Designing an antibody against isochorismate lyase

This site on isochorismate lyase from Pseudomonadota posed a mixed chemical problem: nonpolar helical surfaces lay beside arginines and aspartate-rich loops. A binder had to cover the oily patches while leaving the charges either paired or in water.

Target sequence: MTATGEVLDLERMRADVARVLDCAPAEIGDDDNLIDLDLDSMRMLGLVLAWGNTGLPLEFSQLAEHTTLRQWWGVVQTLQAAQRA

Starting antibody Fv: VH: EVQLVQSGAEVKKPGSSVKVSCKASGGTSRRSIDSWVRQAPGQGLEWMGGIFPLYGAINYAQKFQGRVTITADESTSTAYMELSSLRSEDTAVYYCARREYKPRKPAKDSWGQGTLVTVSS VL: NFMLTQPHSVSESPGKTVTISCTRSSGSITDMYVYWYQQRPGSAPTTVIYRNDERRSGVPDRFSGSIDSSSNSASLTISGLKTEDEADYYCQSDDLIQSSWVFGGGTKLTVL

The predicted pose of the binder on its target:
């Protein structure tokens, strides 16, 4: 989606989740429980690293508190808004 | 399913290092998780650490932090576990295990045959 | 950090049913999937149950997995016991906080 200096959006996050789960983005619904879709701890760590590398001060615990893409997007939105302030 | 073939048994002296390999045959995937598990004689299974190569996620059990290094070479479909500063308590069979689970698909995983590492003076 | 506690050993006669428990010490057993491994003497473990209750291909349907949230435990049930079922059995789940695998202590099943 976006190249260098990326700002995350919901569709980029959906694609990244689908990538770690080795499935198509269309298979990841906004309100699906990601643990039920086999997102395990190592895959979640991978996502935190990938999204943190965009410059986002994302901590593992912030995602681990939630189980859906919609909730995770909310966390990312909050962090990105804080960086622009 | 993927077959995992590990390197052969090793006899090591205390203080040395060992590097065990785990080659995946029949396929490769950056989206697989490779874990390393050991089993001392007469004991249970003990997780040492794991690697998810896609985004370079690596984690180690606290007990082994500082002595274990886990790496993966995607070009050869081979994962490695290196354990340094060996002690007699490190005598064990070392296993690699791989998970290739996809949502709503039958689960796939594999274990290697195990590598006996004997640490003796 | 949590532990998974299994009985050290269980035994039962051929044709009978045995249940091996796996109790999680803190947090909920429903937080992450539970897996069951079978290990015969001298052999590598093999997974027999995935995702709480899904059997590996080739595992007889007399093997079943279940979750009981009220006792915070998982169970492996083997009905119609055969002598070939004699093995060590381990449960395992992810510790999401630690990004790690947690194994139960293992249960030796003897079929007498």

All structures and outcomes here came from computation, and no affinity was measured. The prefixes H: and L: mark the antibody's heavy and light chains, unprefixed residues belong to the target, and numbering is sequential along each chain.

Trial 1 changed A to L at position H:57 and R to K at H:104, and was predicted to weaken binding greatly. The leucine added M42 to the alanine's contact with L45, while the lysine lost the arginine's faint contacts with E27, D32 and L37. These small shifts did not explain so large a drop, and the starting antibody remained the working design.

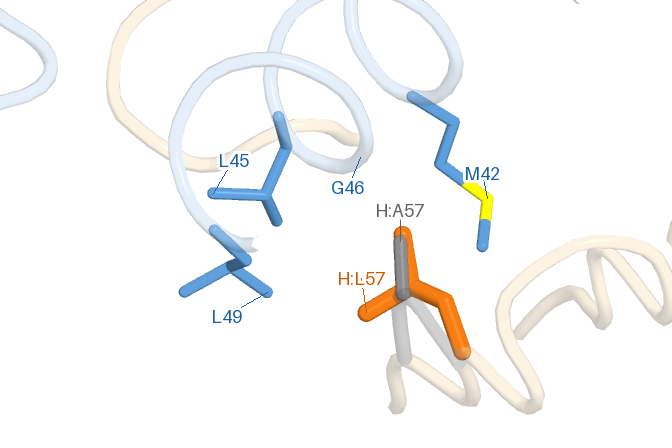
A to L at H:57 near M42 and L45, with the old side chain gray, the new one orange and target residues blue. These views use one predicted model apiece and draw its polar contacts as dashes; the description keeps to bonds found in a majority of the models.

Trial 2 made Y to F at position L:33 and S to A at L:99, which together were predicted to boost binding. The phenylalanine stayed against D36 but lost the hydrogen bond to its backbone and the contact with D38. The alanine settled against F60, which the serine had only grazed. Shedding hydroxyls may have made these surfaces cheaper to bury. Both mutations entered the working design.

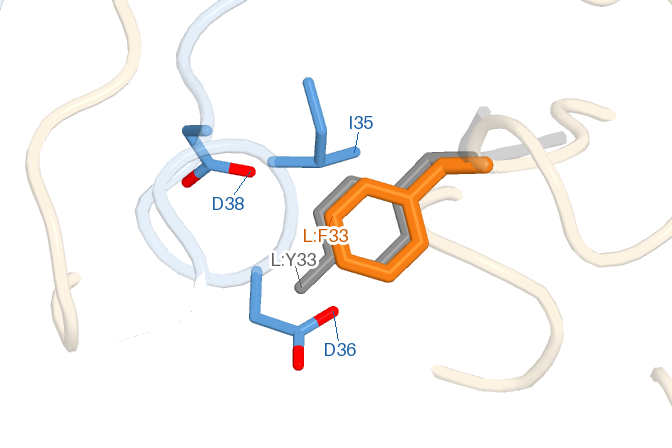
Y to F at L:33, with I35, D36 and D38.

With R to K at position H:99 and R to S at L:51, trial 3 was predicted to bind more weakly. The lysine lost a marginal contact with R43, and the serine gave up a salt bridge to D38, probably the greater cost. Neither was kept.

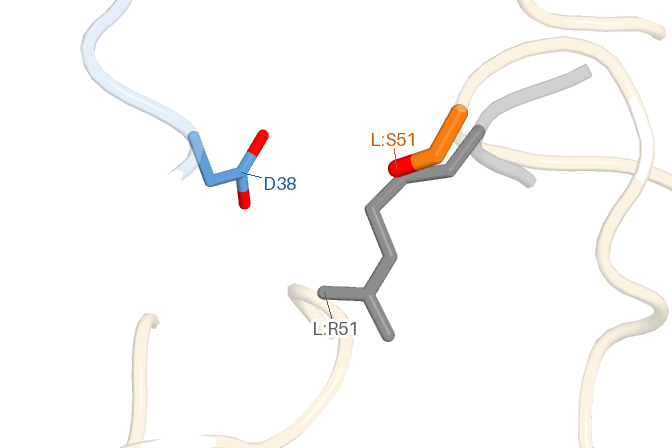
R to S at L:51, beside D38.

Trial 4 introduced L to Q at position L:96 and S to A at L:100, leaving predicted binding about the same. The leucine had rested on S41, M44 and A64, whereas the glutamine only skimmed the target. Position L:100 brushed S41 with either side chain. The working design stood.

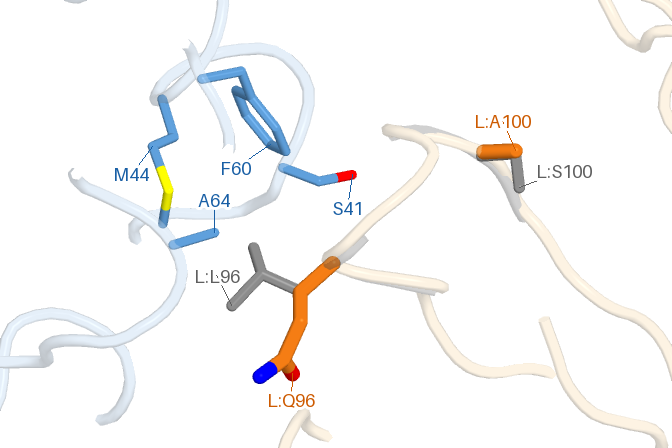
L to Q at L:96 and S to A at L:100, near S41, M44 and A64.

Trial 5 combined F to N at position H:52 with R to G at L:51 and was far less likely to bind, by the model. The phenylalanine had covered V20, M42 and R43, and the arginine had paired with D38. The variant could not be placed reliably on the target, so its contacts were unknown. It was discarded.

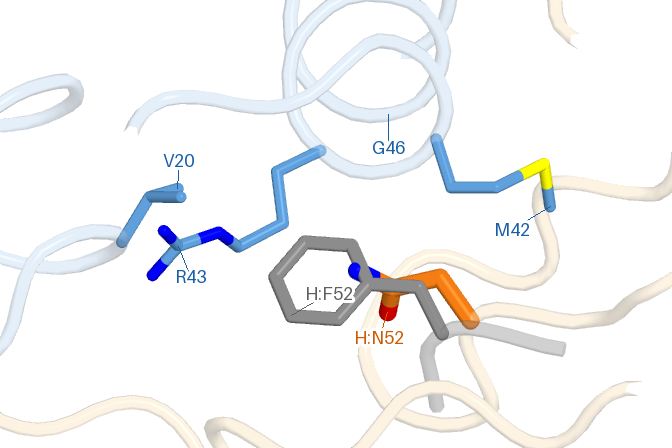
F to N at H:52, with V20, M42 and R43.

In trial 6, G to L at position H:50 and F to W at L:33 were predicted to diminish binding. The leucine met M42 more fully, and the tryptophan added hydrogen bonds to D38 and the I35 backbone, but L:L96 lost A64. The extra bulk may have shifted the fit, and both mutations were dropped.

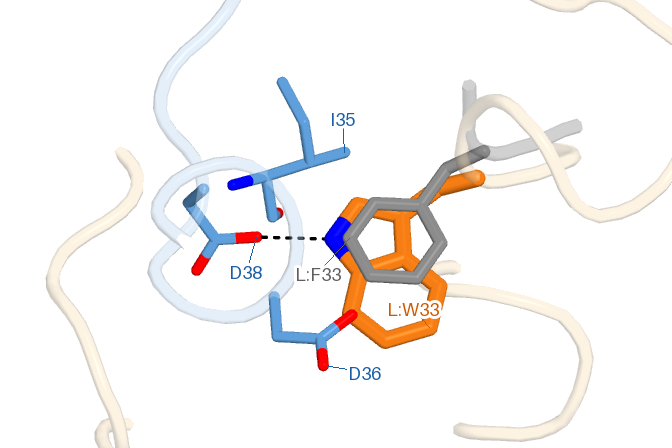
F to W at L:33, near I35, D36 and D38.

Trial 7, I to F at position H:33 and A to D at L:99, was predicted to bind much more weakly and was set aside. The phenylalanine kept M42 and R43 and reached D40, while the aspartate traded F60 for a hydrogen bond to S41. Crowding by the ring or partial burial of the charge could have been responsible.

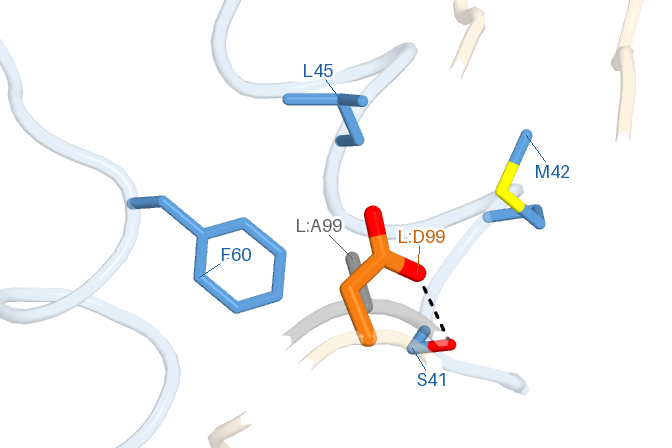
A to D at L:99, among S41, M42, L45 and F60.

Trial 8 made L to M at position L:96 and A to T at L:99, with no clear change in predicted binding. The methionine held S41 and M44 and exchanged A64 for D40. The threonine left F60 for S41, M42 and L45. Gains and losses may have balanced, and neither was adopted.

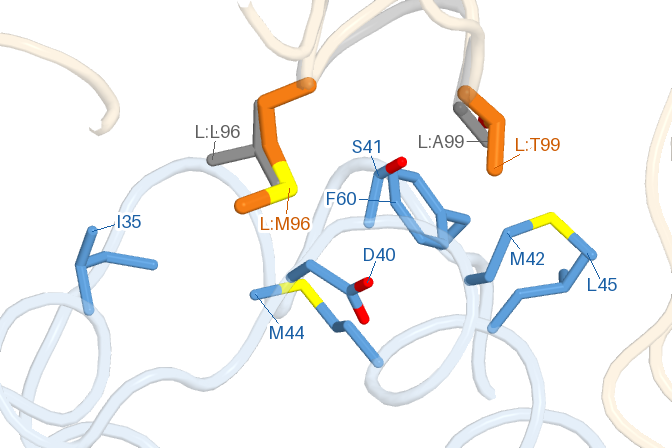
L to M at L:96 and A to T at L:99, around S41, M42, M44 and F60.

In trial 9, I to V at position H:33 and Y to S at H:101 were predicted to strengthen binding. The valine preserved the contacts with M42 and R43. Where the tyrosine had simply leaned on D38, the serine hydrogen-bonded to the D38 backbone and to R43. The backbones of H:R31 and H:R99 also gained hydrogen bonds to R43, suggesting that smaller side chains let the loops close around it. Both mutations joined the working design.

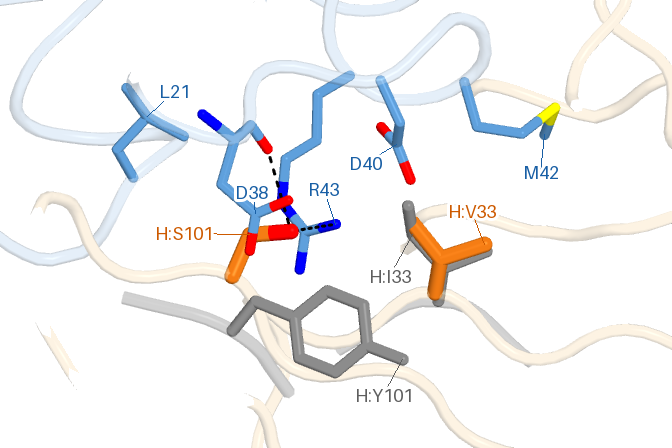
Y to S at H:101 and I to V at H:33, with D38, M42 and R43.

Trial 10 paired L to N at position H:54 with Y to W at H:55 and was less likely to bind, by the model. The tryptophan added R19 and L47 to the tyrosine's contacts, but the asparagine lost the leucine's close fit against R19 and V20. That lost nonpolar cover may have outweighed the gain. Neither was retained.

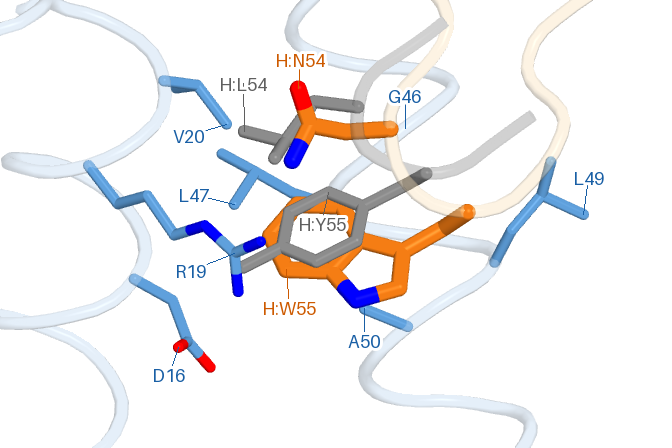
Y to W at H:55 and L to N at H:54, near R19, V20 and L47.

Trial 11 made R to N at position H:31 and F to L at H:52, and predicted binding held level. The asparagine gave up a salt bridge to D22, but removed a positive charge near R19 and hydrogen-bonded to that residue's backbone. It also picked up V20, which the leucine no longer reached, so the effects may have cancelled. The working design was unchanged.

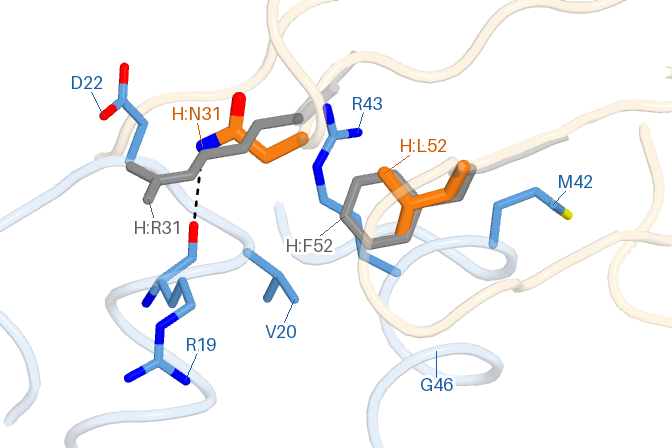
R to N at H:31 and F to L at H:52, with R19, V20, D22 and R43.

Trial 12 brought P to W at position H:103 and L to Y at L:96, and was predicted to weaken binding. The tryptophan gained hydrogen bonds to E27 and the L21 backbone, and the tyrosine exchanged S41 for I35. However, H:R104 lost its bonds to D32 and the E27 backbone, and H:S101 lost its bond to R43. Replacing the rigid proline may have reshaped the loop. Neither mutation was carried forward.

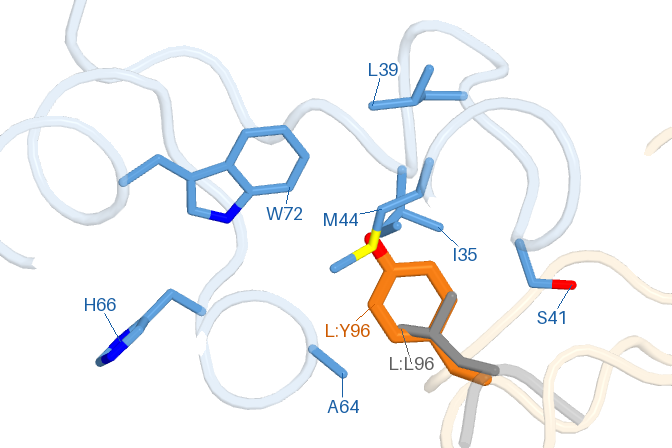
L to Y at L:96, near I35, S41, M44 and A64.

In trial 13, F to L at position H:52 and L to V at L:96 made little difference to predicted binding and were not kept. The leucine retained only R43 and the valine only A64. Both positions apparently tolerated smaller nonpolar side chains despite the lost contacts.

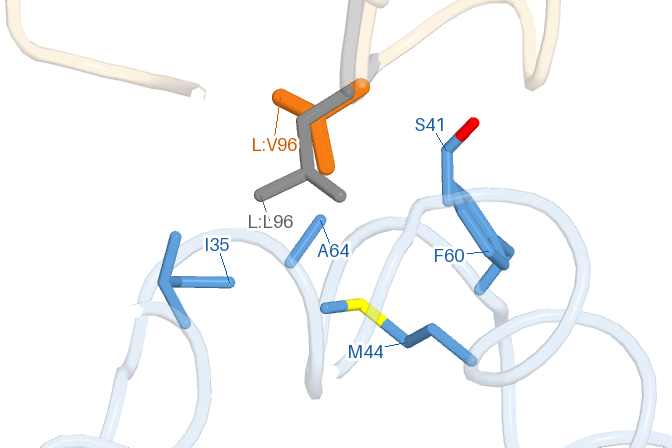
L to V at L:96, with S41, M44 and A64.

With R to S at position H:104 and L to D at L:96, trial 14 was predicted to bind far more weakly. The serine lost the arginine's salt bridge to D32, hydrogen bond to the E27 backbone and contact with L37. The aspartate scarcely met the target and put a charge near nonpolar F60 and A64. Either could have been costly, and both were rejected.

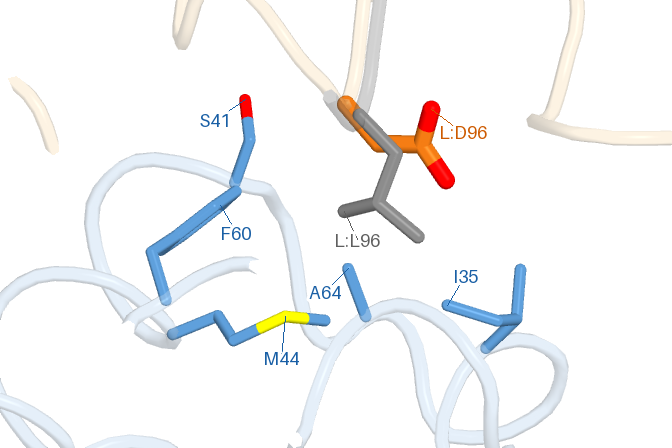
L to D at L:96, near S41, M44, F60 and A64.

Trial 15 changed G to F at position H:56 and F to R at L:33, and was predicted to diminish binding. Like the glycine, the new phenylalanine merely brushed L49. The arginine lay against I35 and replaced the ring's contact with D36 by a salt bridge. These contacts did not account for the decline, and the working design stayed as it was.

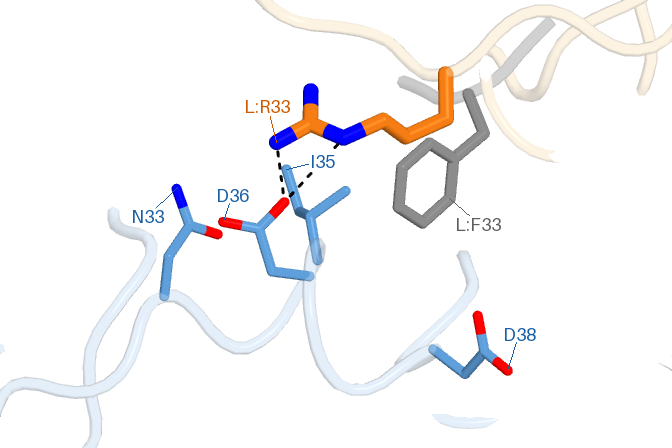
F to R at L:33, beside I35, D36 and D38.

The best design overall came from trial 9 and was predicted to bind much more tightly than the starting antibody. It carried Y to F at L:33, S to A at L:99, I to V at H:33 and Y to S at H:101.

Final antibody Fv: VH: EVQLVQSGAEVKKPGSSVKVSCKASGGTSRRSVDSWVRQAPGQGLEWMGGIFPLYGAINYAQKFQGRVTITADESTSTAYMELSSLRSEDTAVYYCARRESKPRKPAKDSWGQGTLVTVSS VL: NFMLTQPHSVSESPGKTVTISCTRSSGSITDMFVYWYQQRPGSAPTTVIYRNDERRSGVPDRFSGSIDSSSNSASLTISGLKTEDEADYYCQSDDLIQASWVFGGGTKLTVL

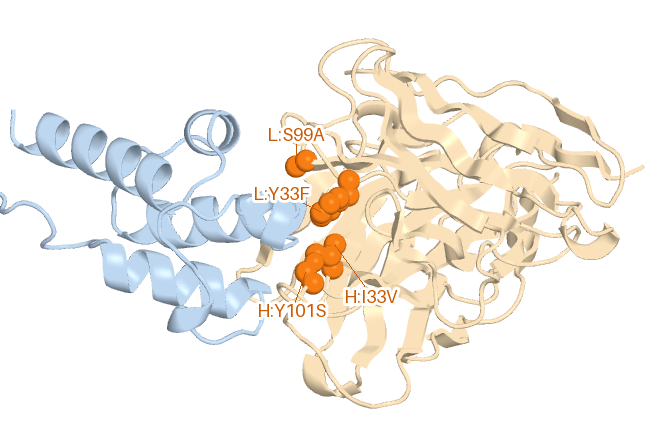
The whole final complex, with the target pale blue, the antibody pale orange and the side chains that differ from the start as orange spheres.

The predictions favored nonpolar cover over V20, M42 and the neighbouring helical surface, supplied by H:V33, H:F52, H:L54 and H:Y55, with leucine tolerated at H:52. They favored a small hydrogen-bonding residue at H:101 beside D38 and R43, and proline at H:103. Positive side chains at H:102, H:104 and L:51 paired with D22, D32 and D38, respectively. The light chain did best with phenylalanine at L:33 and a small uncharged residue at L:99, while L:96 accepted several uncharged side chains of moderate size. Because mutations came in pairs, each single preference remained an inference. On that evidence, the predictions favored avoiding acids at L:96 and L:99, asparagine at H:52 and H:54, loss of the arginines at H:104 and L:51, and extra bulk, even where it added contacts.